Notes on a minibinder for a leucine-rich repeat protein

A phenylalanine on one strand of the target gives this site its character. Two tryptophans and a tyrosine, also on strands, are among the residues a binder meets along with it, while acidic side chains elsewhere at the site offer charge. A binder here has to satisfy greasy aromatic surface and negative charge at once. The target is a leucine-rich repeat domain-containing protein from Planctomycetota, and the binder is a minibinder of 71 residues. Everything below, structures and outcomes alike, is computed by a structure prediction model, not measured, and real binding may differ.

Target sequence: MLFSSLCLGWLSLQLAQSRKQARAVGKIQHLGGTVYYDFQHYYDKNGEGSLNEARPPDDWMLARKLFGNDPFSNVYHVQFVEQTLIPQVPGRTHYLGLKDMPTELSRDADNYISLLSALPELHTLDLSSSNVSDKSIPTLGELKTLKWLFLKETSMSPDGIKQLQEMLPECEVYWR
Starting binder sequence: DPDDDRDYSIELSEFVNARGEPVYVARFYRRGSGRFVAFLIIPSPPDDLPPDGTTFTRAELIALYERLRRR

Computed backbone of the complex, before any changes:
């Protein structure tokens, strides 16, 4: 009796967390942002992980097709801008690099940082080329799972960057 | 063979850490979509990196990633 109640409580919390993540992902994507799941993850600076393509694992494949990835995987990486390729010559596949294209999310970033609290395993956050400002520091500083935070070409001040790094001592904060 | 397709590229970007020190971020991405694949933090630009716009097969990208990571 007691063990059955604890199992049901735990399952209910897992389902609620999965639904929170799914709602946040849906809104991020609707506003033009991009998410990457743990199975799409990249090597960290310590060499852990693997290069991956944007394919879900074979485990639970049918269930993932029916219910999406959020019941089975955590979002590890979010970016607010849409990145597109800079062609060297129009119509050619030779590219010079990536260009950050604004989205509804990146143009109003301070109002959407709170969506990220629904992502319990968020490791990498790329806010580069968004209008995020020092107003978001209290909310960003609560994202204790972050390992990498990219803030190049934003409205963050140097003092704000220093404050944010102090709030997130295990996160590598890169900017400017 | 799809694994022989040259579908990957690298971009090197300069950032600054919170202490004001320059660092370089090598971003690995899928060329057709621009989708992020991986990144590395590098203290100085690699002198043996192929020219901008160079494309790689998946195997070549992995080999480059591992070479840069070990530095």
């Amino acid at each position: 009796m007691l063990f059955s109640s604890l199992c049901l409580g735990w399952l209910s919390l897992q389902l609620a967390q999965s639904r929170k993540q799914a709602r946040a992902v849906g809104k991020i994507q609707h506003l033009g942002g991009t998410v990457y799941y743990d199975f799409q993850h990249y090597y960290d600076k310590n060499g852990e992980g693997s290069l991956n393509e944007a394919r879900p694992p074979d485990d639970w494949m049918l269930a993932r097709k029916l219910f999406g990835n959020d019941p089975f995987s955590n979002v590890y990486h979010v970016q607010f801008v849409e990145q597109t390729l800079i062609p060297q010559v129009p119509g050619r596949t030779h590219y010079l690099g990536l260009k950050d294209m604004p989205t509804e999310l990146s143009r109003d970033a301070d109002n959407y940082i709170s969506l990220l609290s629904a992502l319990p395993e968020l490791h990498t956050l790329d806010l580069s080329s968004s209008n995020v400002s020092d107003k978001s520091i209290p909310t960003l500083g609560e994202l204790k799972t972050l390992k990498w935070l990219f803030l190049k070409e934003t409205s963050m001040s140097p003092d704000g960057i220093k404050q944010l790094q102090e709030m997130l001592p295990e996160c590598e904060v890169y900017w400017r | 063979d799809p694994d022989d397709d040259r579908d990957y590229s690298i971009e090197l970007s300069e950032f600054v850490n919170a202490r004001g020190e320059p660092v370089y971020v090598a971003r690995f991405y899928r060329r057709g979509s621009g989708r992020f694949v991986a990144f590395l933090i590098i203290p100085s630009p690699p002198d043996d990196l192929p020219p901008d716009g160079t494309t790689f097969t998946r195997a070549e990208l992995i080999a480059l990633y591992e070479r840069l990571r070990r530095r």

The phenylalanine is target Phe150, and its aromatic companions are Trp148, Tyr174 and Trp175. In the starting model, binder residues Phe15, Val25 and Phe39 all pack on Phe150. Binder Arg27 forms a salt bridge with target Asp126, and binder Tyr8 and Arg30 both engage target Glu53. The starting design is the first parent sequence.

In the Phe36Pro + Gly53Asn variant, recognition of the target is predicted to be far poorer, so the parent sequence stands. Phe36, in a binder loop, packs on target Tyr36 and His77 and makes a backbone hydrogen bond to Tyr36; Pro36 only grazes Tyr36 and His41. Gly53, on the fourth strand, trades its backbone pairing with target Tyr95 for a backbone hydrogen bond to His94. Proline is rigid and glycine unusually flexible, so altered backbone freedom may be to blame, though the two substitutions cannot be separated.

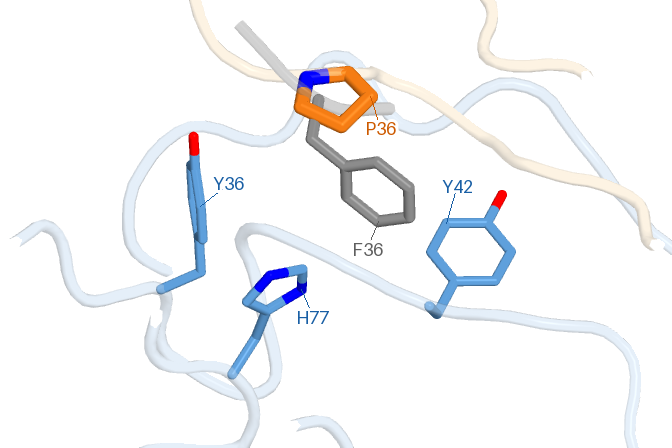
Phe36Pro in close-up, with the old side chain in gray, the new one in orange and target residues Tyr36, Tyr42 and His77 in blue. Throughout, dashed lines are the polar contacts of just the one model drawn; the discussion ignores those that don't recur across predictions.

In simulations of the complex with the target, the Phe15Gln + Ile41Val variant is predicted to bind more favorably than the running best, and both substitutions carry forward. Phe15, on the first strand, packs on target Phe150, Lys152, Tyr174 and Trp175; Gln15 keeps only Lys152 and Tyr174. On the third strand, Val41 holds the packing on Tyr174 that Ile41 had and adds Phe150. A polar glutamine may sit more easily beside charged Lys152, but the gain belongs to the pair.

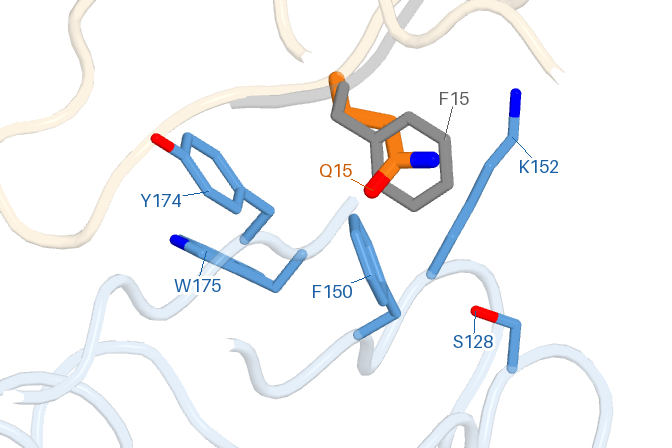
Phe15Gln in close-up, with target residues Ser128, Phe150, Lys152, Tyr174 and Trp175.

Model says Val25Ile + Val41Ile weakens the interface with the target, so this variant is set aside. The second substitution restores the isoleucine of the starting design; the first adds a carbon on the second strand. Val25 packs on target Phe150, and Ile25 reaches Tyr174 as well. Residue 41 touches Phe150 and Tyr174 in either form. The direct contacts therefore do not explain the predicted loss. Added bulk against the aromatic residues is one possibility, and which isoleucine matters more is unknown.

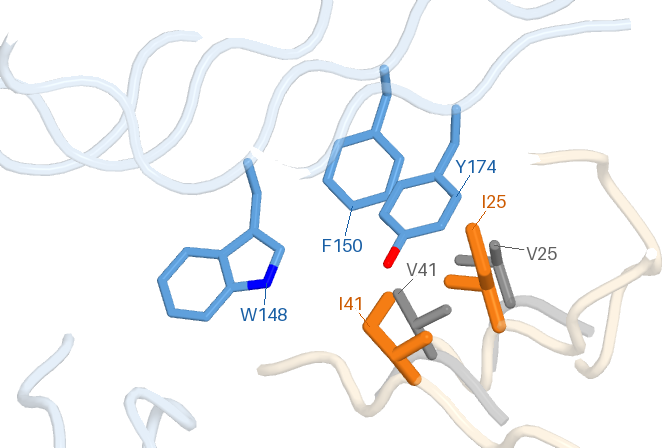
Val25Ile and Val41Ile in close-up, with target residues Trp148, Phe150 and Tyr174.

Following Val25Lys, the complex with the target is predicted to be about equally stable, and the parent sequence keeps its valine. Lys25 still packs on target Phe150 and adds a salt bridge with Asp126, the acid that binder Arg27 already engages. Arg27 also gains a hydrogen bond to target Gln83, while binder Glu11 gives up its packing on Leu98. The new charge pair may simply offset the loss of a greasy side chain near the aromatic residues.

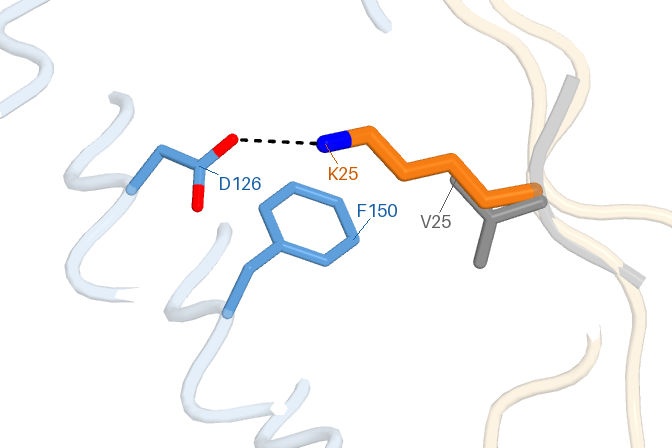
Val25Lys in close-up, with target residues Asp126 and Phe150.

It seems that the Val16Ile + Ala38Gly variant binds the target less strongly than the running best, by prediction, and neither substitution is kept. Residue 16, on the first strand, pairs backbone to backbone with target Trp175 and packs on Trp175 and Arg176, both before and after. Residue 38, on the third strand, has only light contact either way. Binder Tyr65 even gains a side-chain hydrogen bond to the backbone of target Ser50. These contacts do not account for the drop, and the pair leaves its source open.

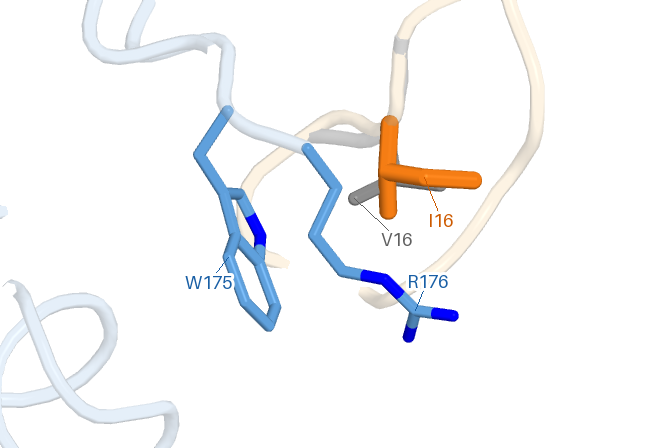
Val16Ile in close-up, with target residues Trp175 and Arg176.

In the Phe36Trp variant, recognition of the target is predicted to be poorer, and Phe36 stays in the parent sequence. The tryptophan keeps the packing on target His77 and gains a hydrogen bond to Gln79, but it loses its hold on Tyr36. Elsewhere, binder Tyr29 picks up Gly97 and Glu11 lets go of Leu98. Tryptophan is the larger side chain, and its size may be awkward for this loop even with a new polar contact.

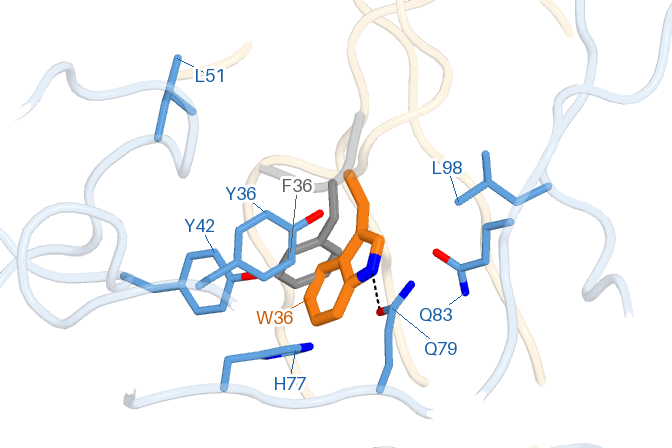
Phe36Trp in close-up, with target residues Tyr36, Tyr42, Leu51, His77, Gln79, Gln83 and Leu98.

In simulations of the complex with the target, the Val23Phe variant is predicted to bind about as favorably as the running best, so the parent sequence is unchanged. Residue 23 lies on the second strand and packs on target Tyr174 as valine or as phenylalanine. The backbone pairing between binder Ala18 and target Val173 disappears. Both side chains are hydrophobic, which may be all that Tyr174 asks of this position.

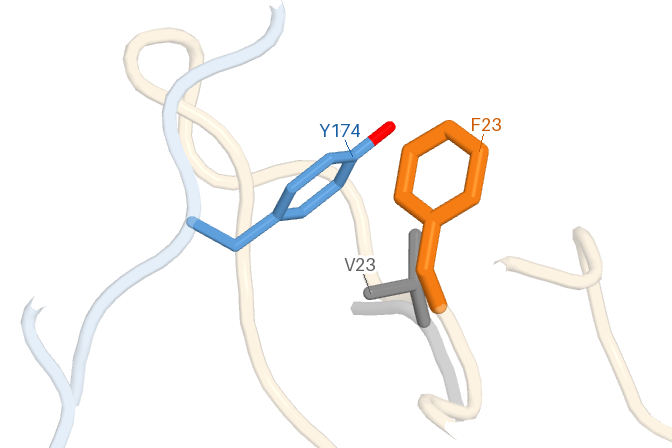
Val23Phe in close-up, with target residue Tyr174.

Model says Arg27Lys leaves the interface with the target about intact, and the arginine is retained. On the second strand, either residue forms a salt bridge with target Asp126. Binder Phe36 also regains its backbone hydrogen bond to target Tyr36. Lysine and arginine both carry a positive charge, and that shared charge is the likeliest reason the exchange costs so little.

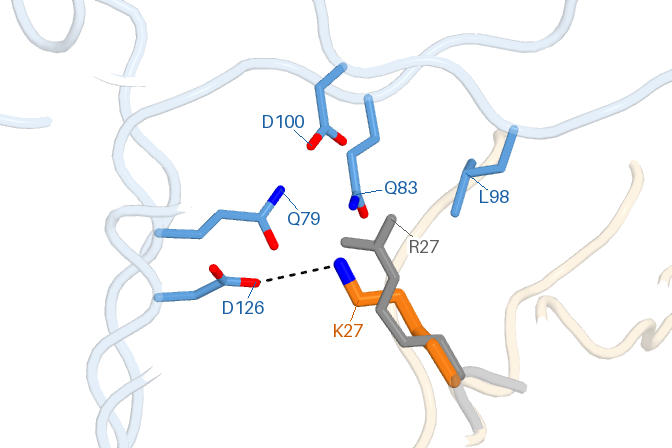
Arg27Lys in close-up, with target residues Gln79, Gln83, Leu98, Asp100 and Asp126.

Following Ser33Tyr, the complex with the target is predicted to be less stable, and the serine remains. Ser33 belongs to the loop between the second and third strands and makes only slight contact with target Leu85. Tyr33 makes equally slight contact with Glu53 instead, while binder Arg31 gains packing on Tyr95. The much larger side chain finds no firm partner of its own, so its bulk may cost more than it returns.

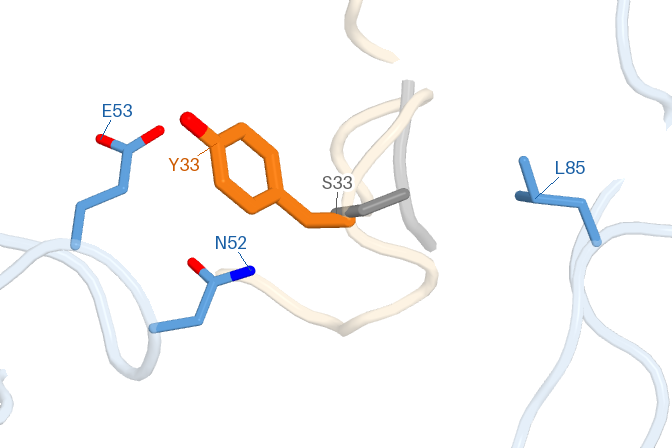
Ser33Tyr in close-up, with target residues Asn52, Glu53 and Leu85.

It seems that the Val37Gln + Phe39Thr variant binds the target far less strongly than the running best, again by prediction, and the parent sequence holds. Both residues are on the third strand. Gln37 keeps the backbone pairing with target Asn52 but loses the packing on Glu53. Thr39 still touches Trp148 and Phe150, gives up Thr124, and pairs through its backbone with Ser50. Binder Tyr8 and Arg30 both lose Glu53. Replacing two hydrophobic side chains with polar ones probably hurts here, but the share of each is unresolved.

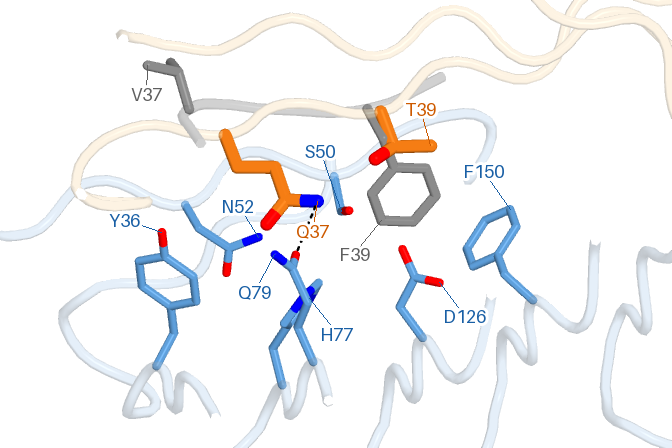
Val37Gln and Phe39Thr in close-up, with target residues Tyr36, Ser50, Asn52, His77, Gln79, Asp126 and Phe150.

In the Tyr8Phe variant, recognition of the target is predicted to be poorer, and Tyr8 stays. On the first strand, Tyr8 makes a hydrogen bond to target Glu53 and packs on it; Phe8 has no lasting contact with the target. Several binder residues gain contacts around the second loop, among them Arg35, which now packs on target Tyr36, yet they do not make up the difference. The two side chains differ only by a hydroxyl, so losing that polar group beside an acid is the probable cause.

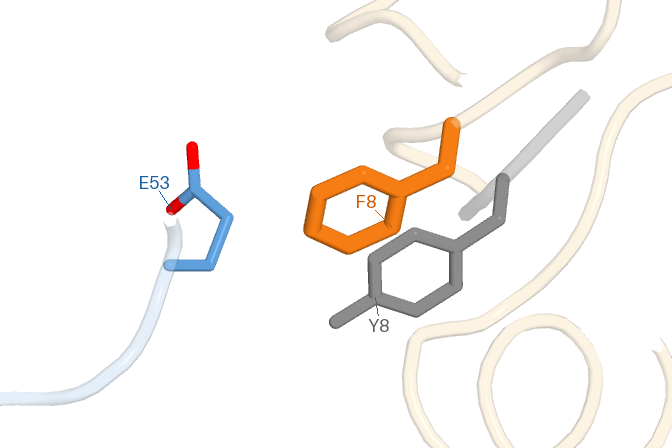
Tyr8Phe in close-up, with target residue Glu53.

In simulations of the complex with the target, the Tyr29Asn variant is predicted to bind less favorably than the running best, and it is not carried forward. Tyr29, on the second strand, packs on target Leu85 and Leu98; Asn29 reaches only Leu98. Binder Arg27 gains a hydrogen bond to Gln79. Asparagine is smaller, more polar and not aromatic, which likely makes it a weaker partner for two leucines.

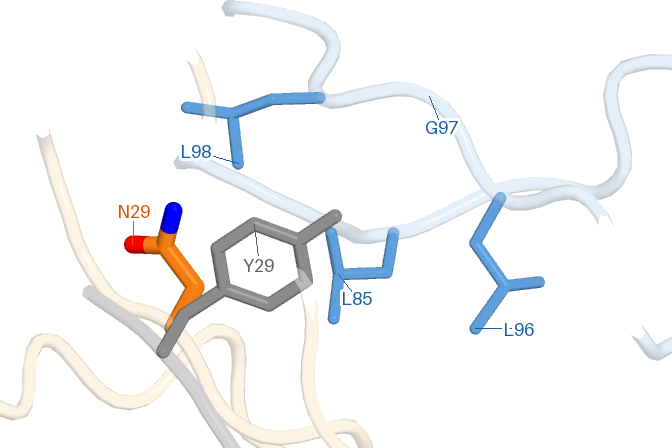
Tyr29Asn in close-up, with target residues Leu85, Leu96, Gly97 and Leu98.

Model says Val16Ile weakens the interface with the target, so the valine stays. This substitution was seen earlier alongside Ala38Gly and is now alone. Residue 16 once more keeps its backbone pairing with target Trp175 and its packing on Trp175 and Arg176. Binder Val41 loses Phe150, while Arg31, Arg35 and Phe36 gain contacts. The isoleucine is therefore unfavorable by itself in the model, perhaps because of its extra bulk, though its own contacts show no fault.

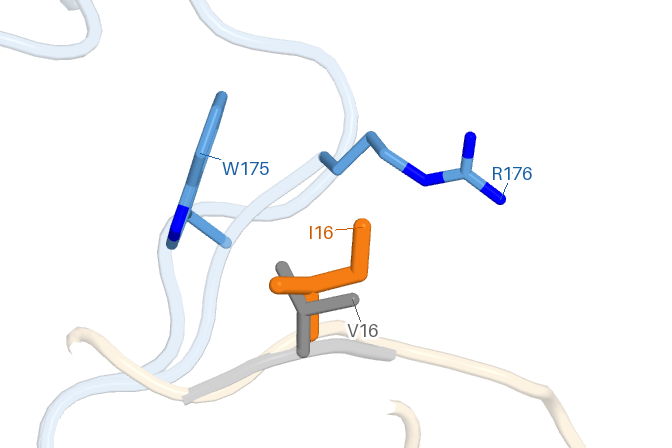
Val16Ile, made alone, in close-up with target residues Trp175 and Arg176.

Following Tyr8Leu + Phe39Leu, the complex with the target is predicted to be far less stable, and the parent sequence is kept. Tyr8 starts with its hydrogen bond to target Glu53, and Phe39 with packing on Thr124, Trp148 and Phe150. After the change the model places neither leucine reliably, so the new contacts cannot be read. Leucine cannot replace the tyrosine's hydroxyl or the aromatic ring of either residue, which fits the large drop without dividing it between them.

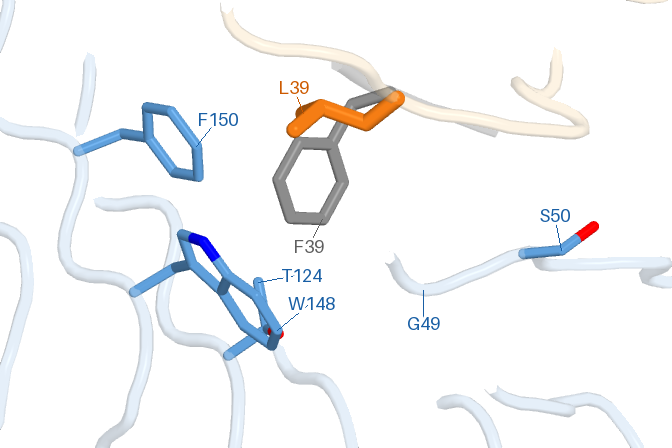
Phe39Leu in close-up, with target residues Gly49, Ser50, Thr124, Trp148 and Phe150.

It seems that the Arg31Leu + Arg69Glu variant binds the target about as strongly as the running best, by prediction, and the parent sequence is left alone. Residue 31, in the second loop, brushes target Leu85 as arginine or leucine. Residue 69, on the helix, shifts from a slight touch on Glu48 to a slight touch on Tyr43. One positive charge is removed and another reversed, yet the effect is small, presumably because neither side chain does much at the interface.

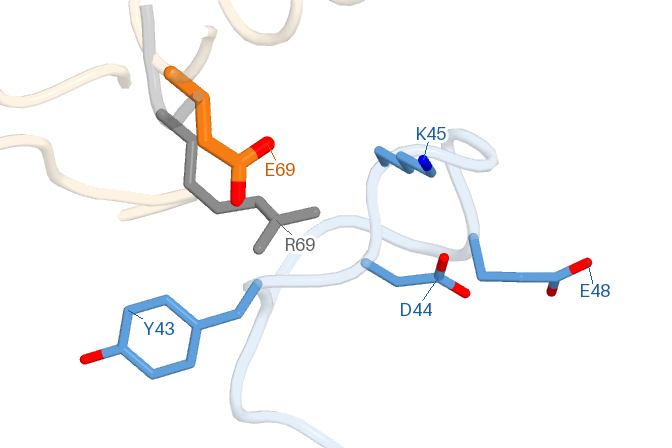
Arg69Glu in close-up, with target residues Tyr43, Asp44, Lys45 and Glu48.

In the Phe36Leu variant, recognition of the target is predicted to be better, and Leu36 enters the parent sequence. Phe36 packs on target Tyr36 and His77. Leu36 spreads lighter contact over Tyr36, Asn52, His77, Gln79 and Gln83, and neighboring binder Arg35 now packs on Tyr36. The contacts alone would not foretell a gain. A smaller side chain that is still hydrophobic may fit this loop more comfortably.

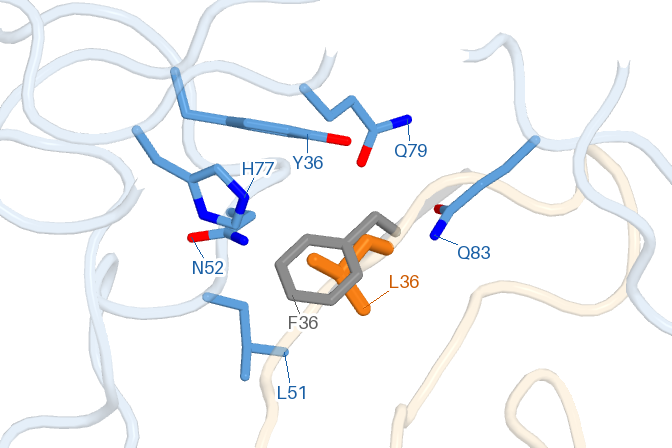
Phe36Leu in close-up, with target residues Tyr36, Leu51, Asn52, His77, Gln79 and Gln83.

In simulations of the complex with the target, the Val25Lys variant is predicted to bind less favorably than the running best, and Val25 remains. The same substitution was about neutral when residue 36 was phenylalanine; the parent sequence now has leucine there. Lys25 again forms a salt bridge with target Asp126 and packs on Phe150, but binder Val16 loses its packing on Trp175. The lysine's own contacts do not explain why the outcome shifts, so its value seems to depend on the surrounding sequence.

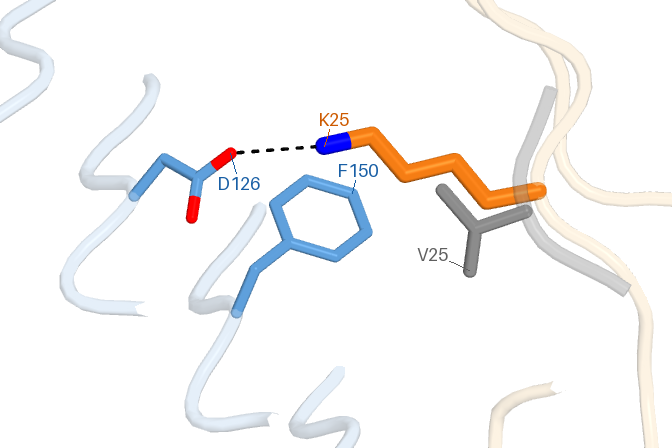
Val25Lys, made in the Leu36 parent sequence, in close-up with target residues Asp126 and Phe150.

Model says Val41Ala + Leu61Phe greatly weakens the interface with the target, and neither substitution is kept. Ala41 holds on to target Tyr174 but loses Phe150. On the helix, Leu61 has only a light touch on Leu51, and Phe61 has no lasting contact. Binder Tyr8 loses its hydrogen bond to Glu53, and Glu14 its backbone hydrogen bond to Lys152. Alanine may be too small to cover Phe150, but the helix substitution could be equally responsible.

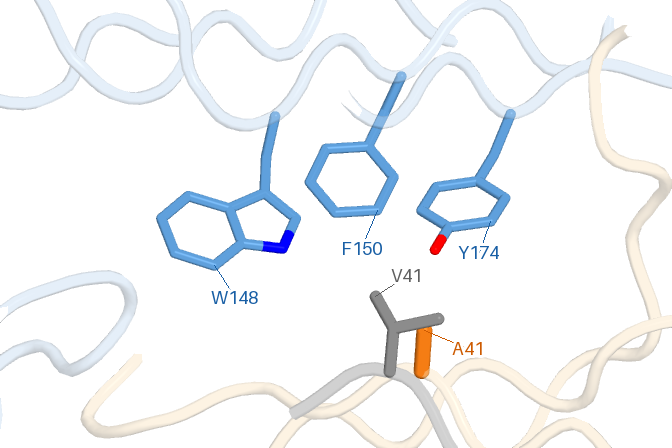
Val41Ala in close-up, with target residues Trp148, Phe150 and Tyr174.

The best design overall is thus the parent sequence carrying Phe15Gln, Ile41Val and Phe36Leu. It is predicted to bind far better than the starting design, and the model is confident of its interface.

Final binder sequence: DPDDDRDYSIELSEQVNARGEPVYVARFYRRGSGRLVAFLVIPSPPDDLPPDGTTFTRAELIALYERLRRR

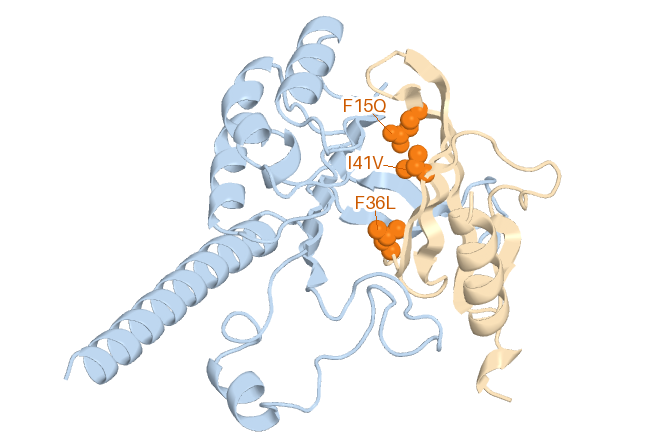
The whole final complex, with the target in pale blue, the binder in pale orange and the side chains that differ from the start as orange spheres.

What the predictions favor is a binder that meets the aromatic strands with hydrophobic side chains of the right size. Binder Val25, Phe39 and Val41 all pack on target Phe150 in the final model. Valine serves well at 25 and 41, where the isoleucines, tried together, look worse, and alanine at 41 appears in a much weaker pair. Phe39 is best left as a large aromatic, since threonine and leucine both occur in poor variants, though never alone. Position 23 needs only something hydrophobic against target Tyr174. Val16 should stay valine, because isoleucine is unfavorable there even by itself. Gln15 suits the stretch by Lys152 and Tyr174, with the caution that it arrived together with Val41.

The acidic residues want partners too. Tyr8 should keep its hydroxyl for target Glu53, which Arg30 also engages through a salt bridge. Position 27 calls for a positive charge, and lysine does about as well as arginine; in the final model Arg27 pairs with target Asp100 rather than Asp126. A second positive charge at position 25 brings no predicted benefit and can do harm. Tyr29 is worth keeping against target Leu85 and Leu98, where asparagine falls short.

In the loop, position 36 favors leucine, a modest hydrophobic side chain, over phenylalanine or the bulkier tryptophan, and proline there is a risk, as is replacing Gly53, since the two were tried only together. Ser33 is better left small. Positions 31 and 69 appear tolerant and offer little to gain. The broader lesson is that an added contact is no guarantee of a better design: several variants gain one and are still predicted to bind less well, while Leu36 touches the target more lightly and is predicted to bind better.